Tuning a nanobody against a phasin domain-containing protein

How can a binder grip a helical surface where acidic and basic side chains alternate, with only small nonpolar patches between them? A charge that suits one neighbour may repel the next. This is the problem posed by the target, a phasin domain-containing protein from Gammaproteobacteria.

Target sequence: MNQLNFDQFNQQIEKNLLTPTRDLTVMALDHFEKLAEVQFEAGKAYTDMGVQQLRALLNVRDQKGVQDYVESQQKLAQSVTDRLKGDAEKVVALNQEFTEKAQKAVQQNVTNATKAAQKATSSQKAS

Starting nanobody: EVQLVESGGGVVQPGGSLRLSCVASRITVGKNSMAWYRQTPGNQRDWLATIFKNGSTVYADSVKGRFTVSRDNAKNTVYLQMNSLRPEDTALYYCRDDNGGYWGQGTLVTVSS

Co-folded model of the target and the binder:
């Protein structure tokens, strides 16, 4: 019996399958983009620090310059440690936001599918 | 040389609000990820919030819902709106350019009754 309304069927597929899938994919791409930005910014920062420290080393001319360079290395180590901790916390926060959004989207999709099944069953019985 | 200048710190009562500003020079705020950190004596700097190049934001759990990071590209300035302040928010607050790894000098926020 070919009584399916193709417009209603296509609208149900779009609403219940294609739109939720597209939305989840967009969330995953946004999440990946933010993670990539963190990694590239960190890489540039470490490269810049390394080049600056090499230039500073090349300008050491006396024993005081050696002492100043050693002190700058200690401060650099603390700055690197602070950055590593902060970047790790940022990645954790991004992952938590993504997990929370994905769980909410999945729960909403399950709720919508349950309601659609109940409506379809009730329509068959009412006949 | 990149410079980041924080301002807007001060003394405020618990439950109060402050708005911190970070004016950047020699970098473009809208083309860099910008972040706020804070530090208490004897501790490492704690990350609080980031505004990404595309304007999206992310927050540490400790400040989520209370703090809001924003920017004004025309003024080359990043803001941190701090609401519902608590005594444990007392710290030296830093602005940071995450792309180049530069720190500001910090602005002190004291929350006490």
């Amino acid at each position: 019996m070919n009584q399916l309304n193709f417009d209603q069927f296509n609208q149900q597929i779009e609403k219940n399958l294609l739109t939720p899938t597209r939305d989840l994919t967009v969330m995953a791409l946004d999440h990946f983009e933010k993670l990539a930005e963190v990694q590239f910014e960190a890489g540039k920062a470490y490269t810049d620090m390394g080049v600056q420290q090499l230039r500073a080393l090349l300008n050491v001319r006396d024993q005081k310059g050696v002492q100043d360079y050693v002190e700058s290395q200690q401060k650099l180590a603390q700055s690197v440690t602070d950055r590593l901790k902060g970047d790790a916390e940022k990645v954790v926060a991004l992952n938590q936001e993504f997990t929370e959004k994905a769980q909410k989207a999945v729960q909403q999709n399950v709720t919508n599918a349950t309601k659609a099944a109940q409506k379809a069953t009730s329509s068959q019985k009412a006949s | 040389e990149v410079q980041l200048v924080e301002s807007g710190g001060g003394v405020v009562q618990p439950g109060g609000s402050l708005r911190l500003s970070c004016v950047a020079s020699r970098i473009t705020v809208g083309k860099n990820s910008m972040a706020w950190y804070r530090q208490t004596p004897g501790n490492q700097r704690d990350w609080l919030a980031t505004i990404f190049k595309n304007g999206s934001t992310v927050y540490a759990d400790s400040v989520k819902g209370r703090f809001t990071v924003s920017r004004d590209n025309a003024k080359n300035t990043v803001y941190l709106q701090m609401n519902s302040l608590r005594p444990e928010d007392t710290a030296l607050y830093y602005c940071r350019d995450d792309n180049g790894g530069y720190w500001g000098q910090g602005t002190l926020v004291t929350v006490s009754s």

Residues are numbered sequentially along each chain, not by an antibody scheme. Every structure and every effect on binding described here comes from computation, not experiment.

At the start, the nanobody's CDR1 and CDR2 meet the target's helix around E37 and E41, and CDR3 reaches the target's R83 and K90. The framework takes part too: binder R45 and D46 pair with target D82 and K85, and binder W47 lies across target G86, E89, K90 and A93. Each swap below changes the binder and is judged against the working design, the best so far.

Trial 1. F52->E replaces a CDR2 ring that rests on the target's K34, E37, V38 and L94. The variant comes out far behind in the prediction. No reliable pose emerges, but a carboxylate is plausibly a poor fit beside the target's E37 and nonpolar side chains.

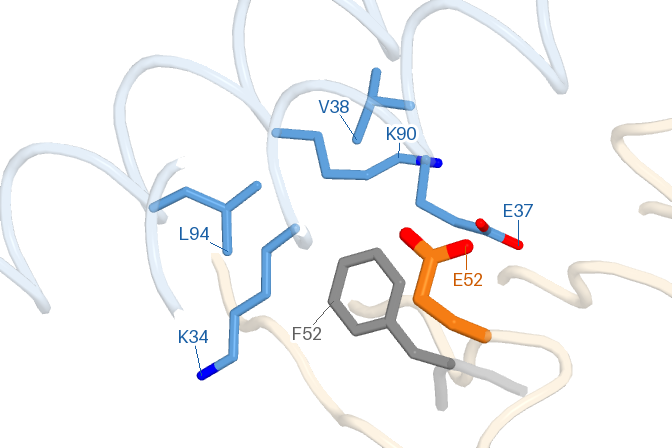
F52->E beside target K34, E37, V38, K90 and L94, with the old side chain gray, the new one orange and target residues blue. In every panel, a dashed line is a polar contact in that particular model; the text follows the consensus of the predictions, so the two can differ.

Trial 2. S33->P alters a CDR1 serine that hydrogen-bonds to target E37 and E41, the latter through its backbone as well. The prediction puts it far behind, and its placement is uncertain. Proline has neither a hydroxyl nor a backbone NH, so it probably cannot serve these acids.

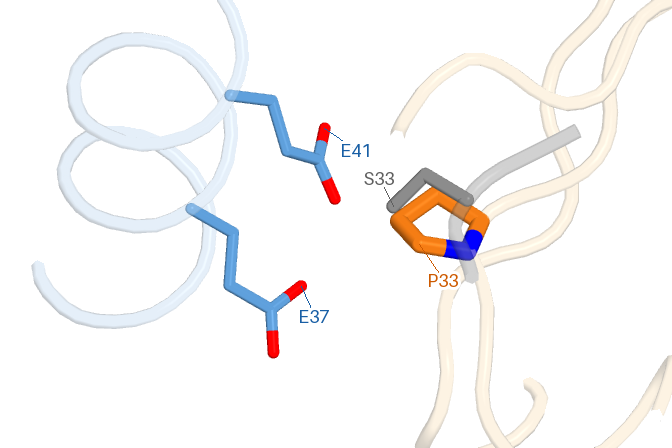
S33->P with target E37 and E41.

Trial 3. F52->H puts a smaller, more polar ring on the target patch around V38 and L94. It falls far behind in the prediction. Without a trustworthy pose the cause stays open, though a ring alone is evidently not enough.

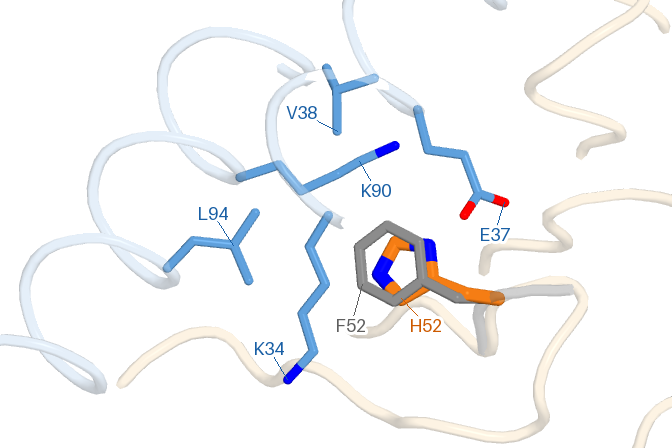
F52->H, laid onto the earlier pose, with target K34, E37, V38, K90 and L94.

Trial 4. S56->R lengthens a CDR2 residue that only grazes target K34. The result is far behind in the prediction, with no settled binding mode. Arginine may crowd or repel that lysine.

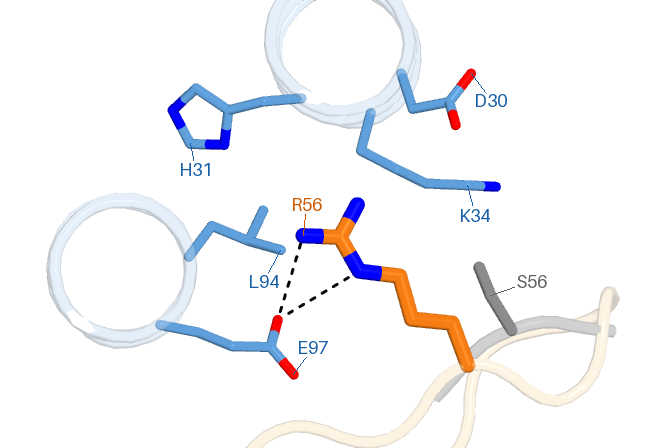
S56->R near target D30, H31, K34, L94 and E97.

Trial 5. N99->G removes a CDR3 side chain that leans on target E41. This comes out ahead in the prediction and joins the working design. G99 just brushes target E41 and K44, while binder K64 gains a salt bridge to target E100. Glycine may let the loop settle more comfortably.

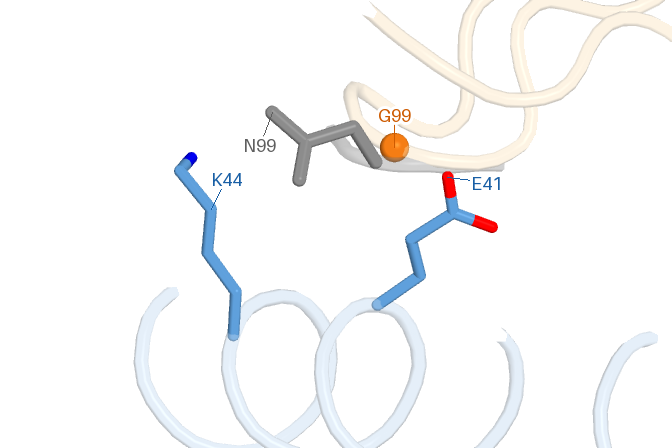
N99->G with target E41 and K44.

Trial 6. F52->E is tried again, now with G99 present, replacing the ring that covers target K34, E37, V38 and L94. It comes out behind in the prediction. This time there is a pose to read: E52 pairs with target K90 but sits near the like charge of target E41. Binder K53 gains a salt bridge to target E37, while binder S33 loses hydrogen bonds to E37 and E41. The new ion pairs apparently do not repay the lost packing and the repulsion.

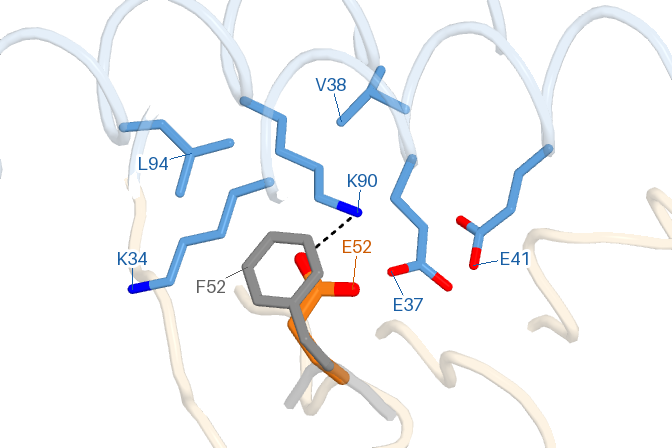
F52->E with target K34, E37, V38, E41, K90 and L94.

Trial 7. F52->P exchanges the same ring, and its hold on the V38 and L94 patch, for a short, rigid residue. The prediction leaves it far behind. P52 makes no lasting contact with the target, and binder S33 again loses bonds to target E37 and E41. Proline likely empties the patch and may distort CDR2.

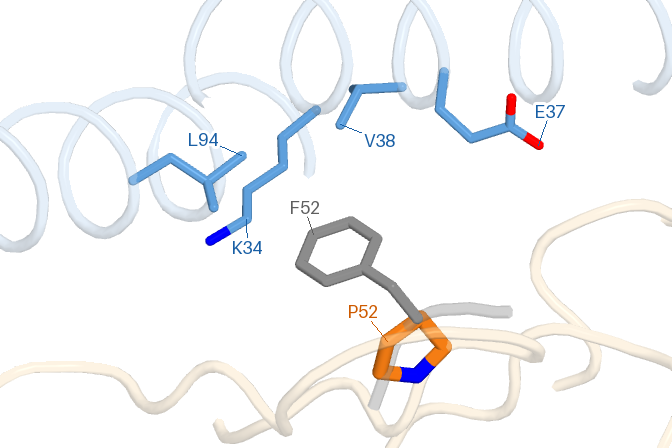
F52->P with target K34, E37, V38 and L94.

Trial 8. D98->Y changes a CDR3 aspartate that forms a salt bridge with target K90, lies close to target E41 and bonds through its backbone to target R83. It lands far behind in the prediction. Y98 keeps the backbone bond, packs against E41 and K90 and hydrogen-bonds to K90, while binder R45 loses a backbone bond to target K85. These contacts do not explain so large a drop, though bulk may strain the loop.

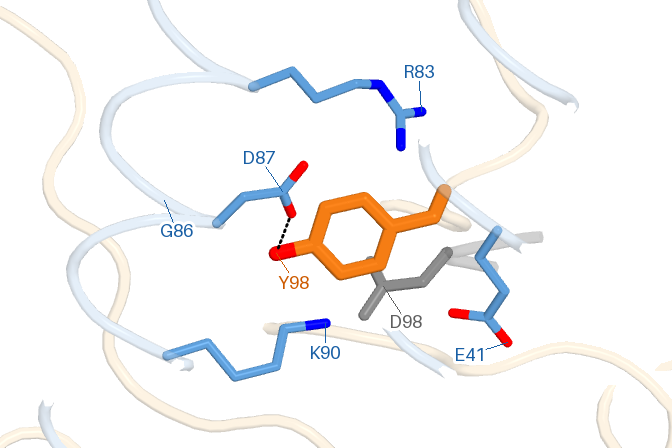
D98->Y with target E41, R83, G86, D87 and K90.

Trial 9. T50->R enlarges a CDR2 residue that lightly touches target K90. Far behind in the prediction, the variant has no dependable pose. A long cation next to that lysine could bring both crowding and repulsion.

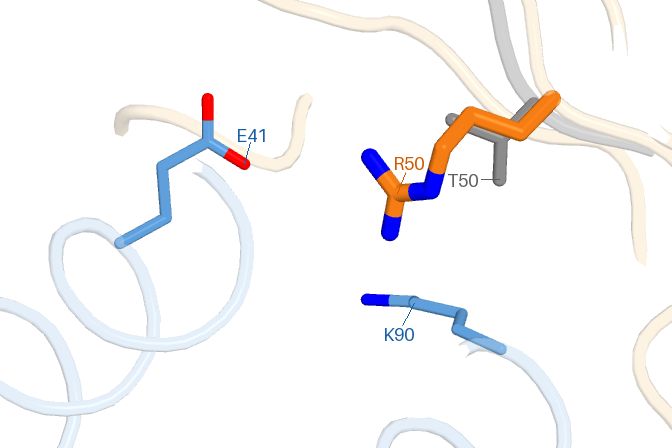
T50->R with target E41 and K90.

Trial 10. G99->S adds a small side chain where the binder skims target E41 and K44. It finishes far behind in the prediction, even though S99 hydrogen-bonds to E41. Since glycine also beats asparagine here, the loop may need a backbone shape that glycine adopts most easily.

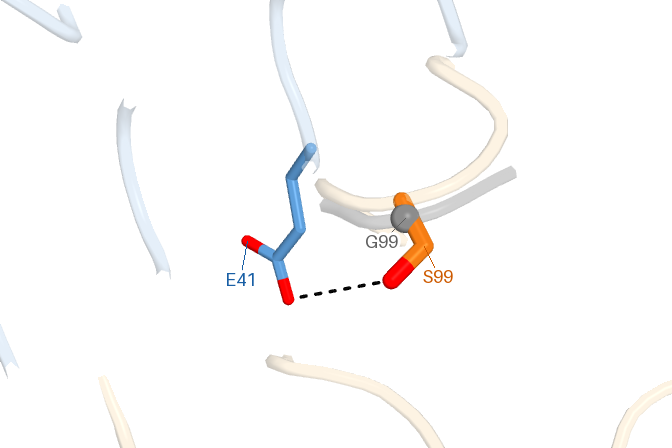
G99->S with target E41.

Trial 11. F52->Y adds a hydroxyl to the ring lying on target K34, E37, V38 and L94. The prediction places it far behind. The complex is too uncertain to interpret, but the ring's tip may have no room for an extra group.

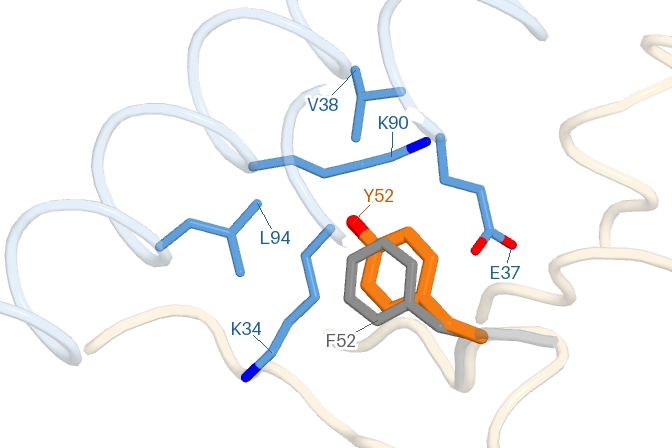
F52->Y, laid onto the earlier pose, with target K34, E37, V38, K90 and L94.

Trial 12. D98->G removes the carboxylate that pairs with target K90 and sits near target E41. It comes out ahead in the prediction, and the working design now carries G98 and G99. The backbone bond to target R83 survives. Binder G100, G101 and Y102 gain hydrogen bonds to target R83, S79 and Q52 respectively, although binder S33 loses its bond to E37. Tyrosine also removes the charge yet fares badly, so small size or flexibility probably matters alongside any relief from repulsion.

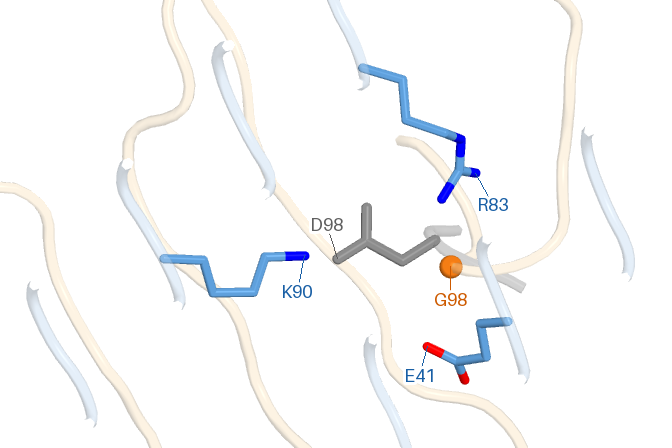
D98->G with target E41, R83 and K90.

Trial 13. S33->Y puts a large ring in place of the serine whose side chain and backbone both bond to target E41. This swap ends far behind in the prediction and yields no credible pose. Tyrosine keeps a hydroxyl but likely holds it too far out to reproduce serine's close fit.

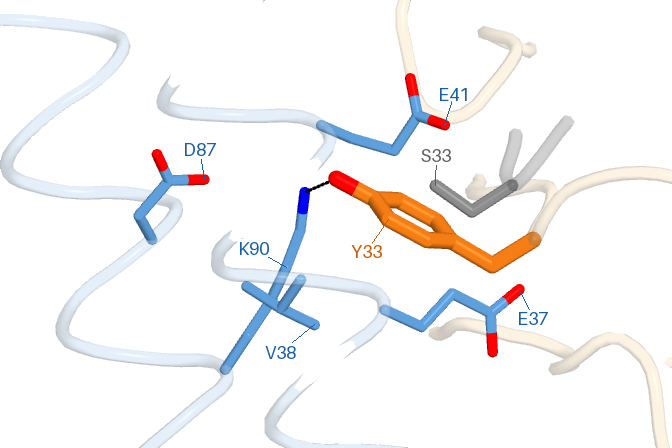
S33->Y with target E37, V38, E41, D87 and K90.

Trial 14. G98->W adds the largest side chain to a residue whose backbone bonds to target R83. In the prediction it drops far behind. W98 packs against target V38 and K90, but the nanobody shifts: binder S33 trades its bonds to E41 for one to E37, and binder R45 stops packing against target D82. As with tyrosine, bulk seems to cost more than its contacts return.

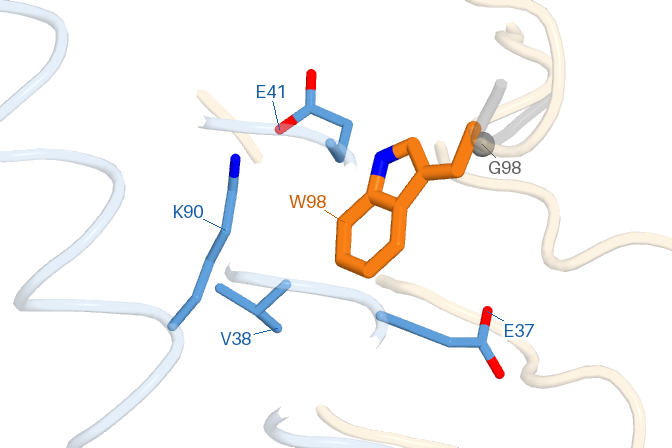
G98->W, with the old binder laid onto the new pose, near target E37, V38, E41 and K90.

Trial 15. R96->F replaces a CDR3 arginine that sits close to another positive charge, the target's R83. The variant comes out ahead in the prediction and becomes the working design. F96 packs against R83, and binder Y37 and W103 gain packing on target G86 and D82, while the hydrogen bonds from binder G100, G101 and Y102 disappear. The likely benefit is that a repulsive pair gives way to an aromatic face, a good partner for arginine.

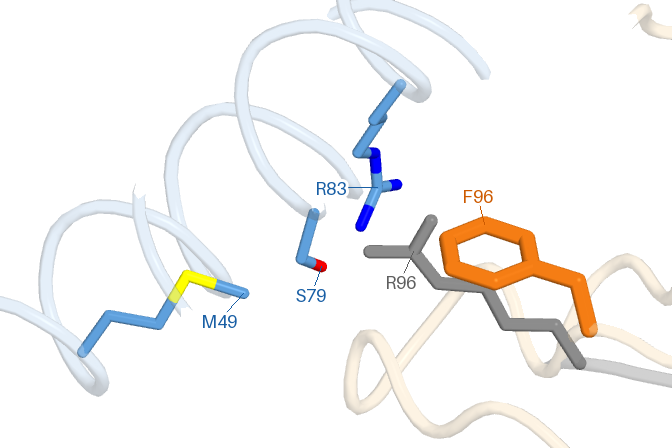
R96->F with target M49, S79 and R83.

Trial 16. F52->L substitutes a branched aliphatic chain for the ring on target K34, E37, V38 and L94. It comes out about level in the prediction, so F52 stays. L52 touches only K34 and E37, but binder V58 gains packing on target K90 and binder G99 a backbone bond to target E41. These may offset the smaller footprint.

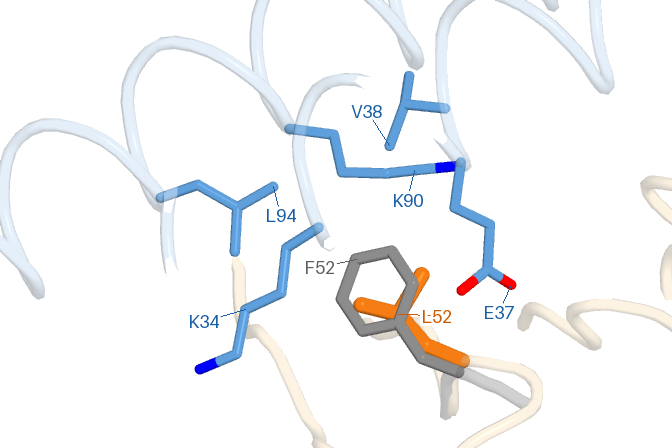
F52->L with target K34, E37, V38, K90 and L94.

Trial 17. F52->Q offers the same target patch a neutral amide instead of a ring. The prediction shows essentially no change, and the working design keeps F52. Q52 packs against target K34 and E37 and hydrogen-bonds to the K34 backbone. The V58 and G99 gains recur, while binder T50 loses a hydrogen bond to target K90. In this background, then, the position seems to need neither an aromatic nor a strictly nonpolar residue.

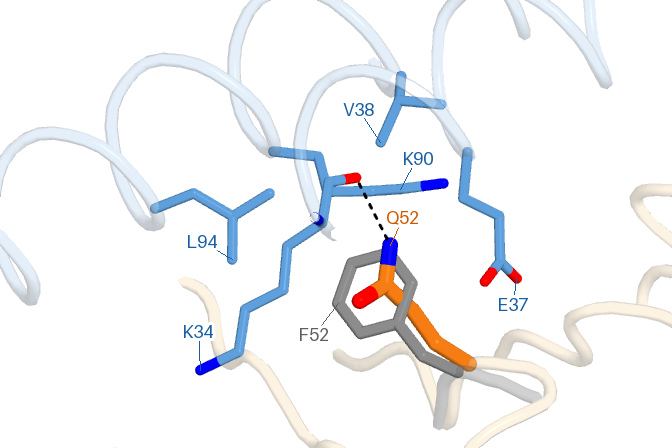
F52->Q with target K34, E37, V38, K90 and L94.

The best design is the one from trial 15, carrying N99->G, D98->G and R96->F, all in CDR3. It comes out far ahead of the start in the prediction, with a confidently modelled interface.

Final nanobody: EVQLVESGGGVVQPGGSLRLSCVASRITVGKNSMAWYRQTPGNQRDWLATIFKNGSTVYADSVKGRFTVSRDNAKNTVYLQMNSLRPEDTALYYCFDGGGGYWGQGTLVTVSS

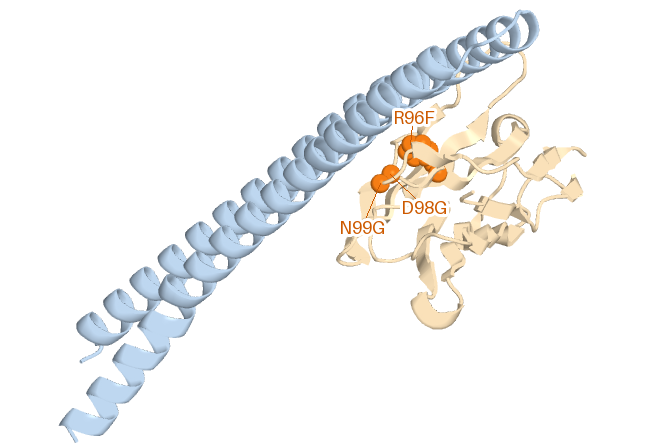
The final complex, with the target pale blue, the binder pale orange and the side chains that differ from the start as orange spheres.

What does this target want from a binder? The predictions favor a CDR3 with little bulk or charge at its tip: glycine at 98 and 99, a backbone bond from 98 to target R83, and phenylalanine at 96 against that same arginine. They favor the small serine at binder 33, bonded to target E41. At binder 52, phenylalanine covers target K34, E37, V38 and L94, and leucine or glutamine does about as well in the final background. Binder W47, the R45 and D46 salt bridges to target D82 and K85, and K53 and V58 against target E37 and the A93 and L94 patch also carry the modelled interface, though no swap tests them.

The predictions disfavor arginine at binder 50, 56 and 96, each near a target cation, as well as large rings at 98, serine or asparagine at 99, and proline or tyrosine at 33. Glutamate, histidine, proline and tyrosine all fall behind at 52, though only in earlier backgrounds. On this charged surface, the predictions reward a comfortable fit more than an added salt bridge or hydrogen bond.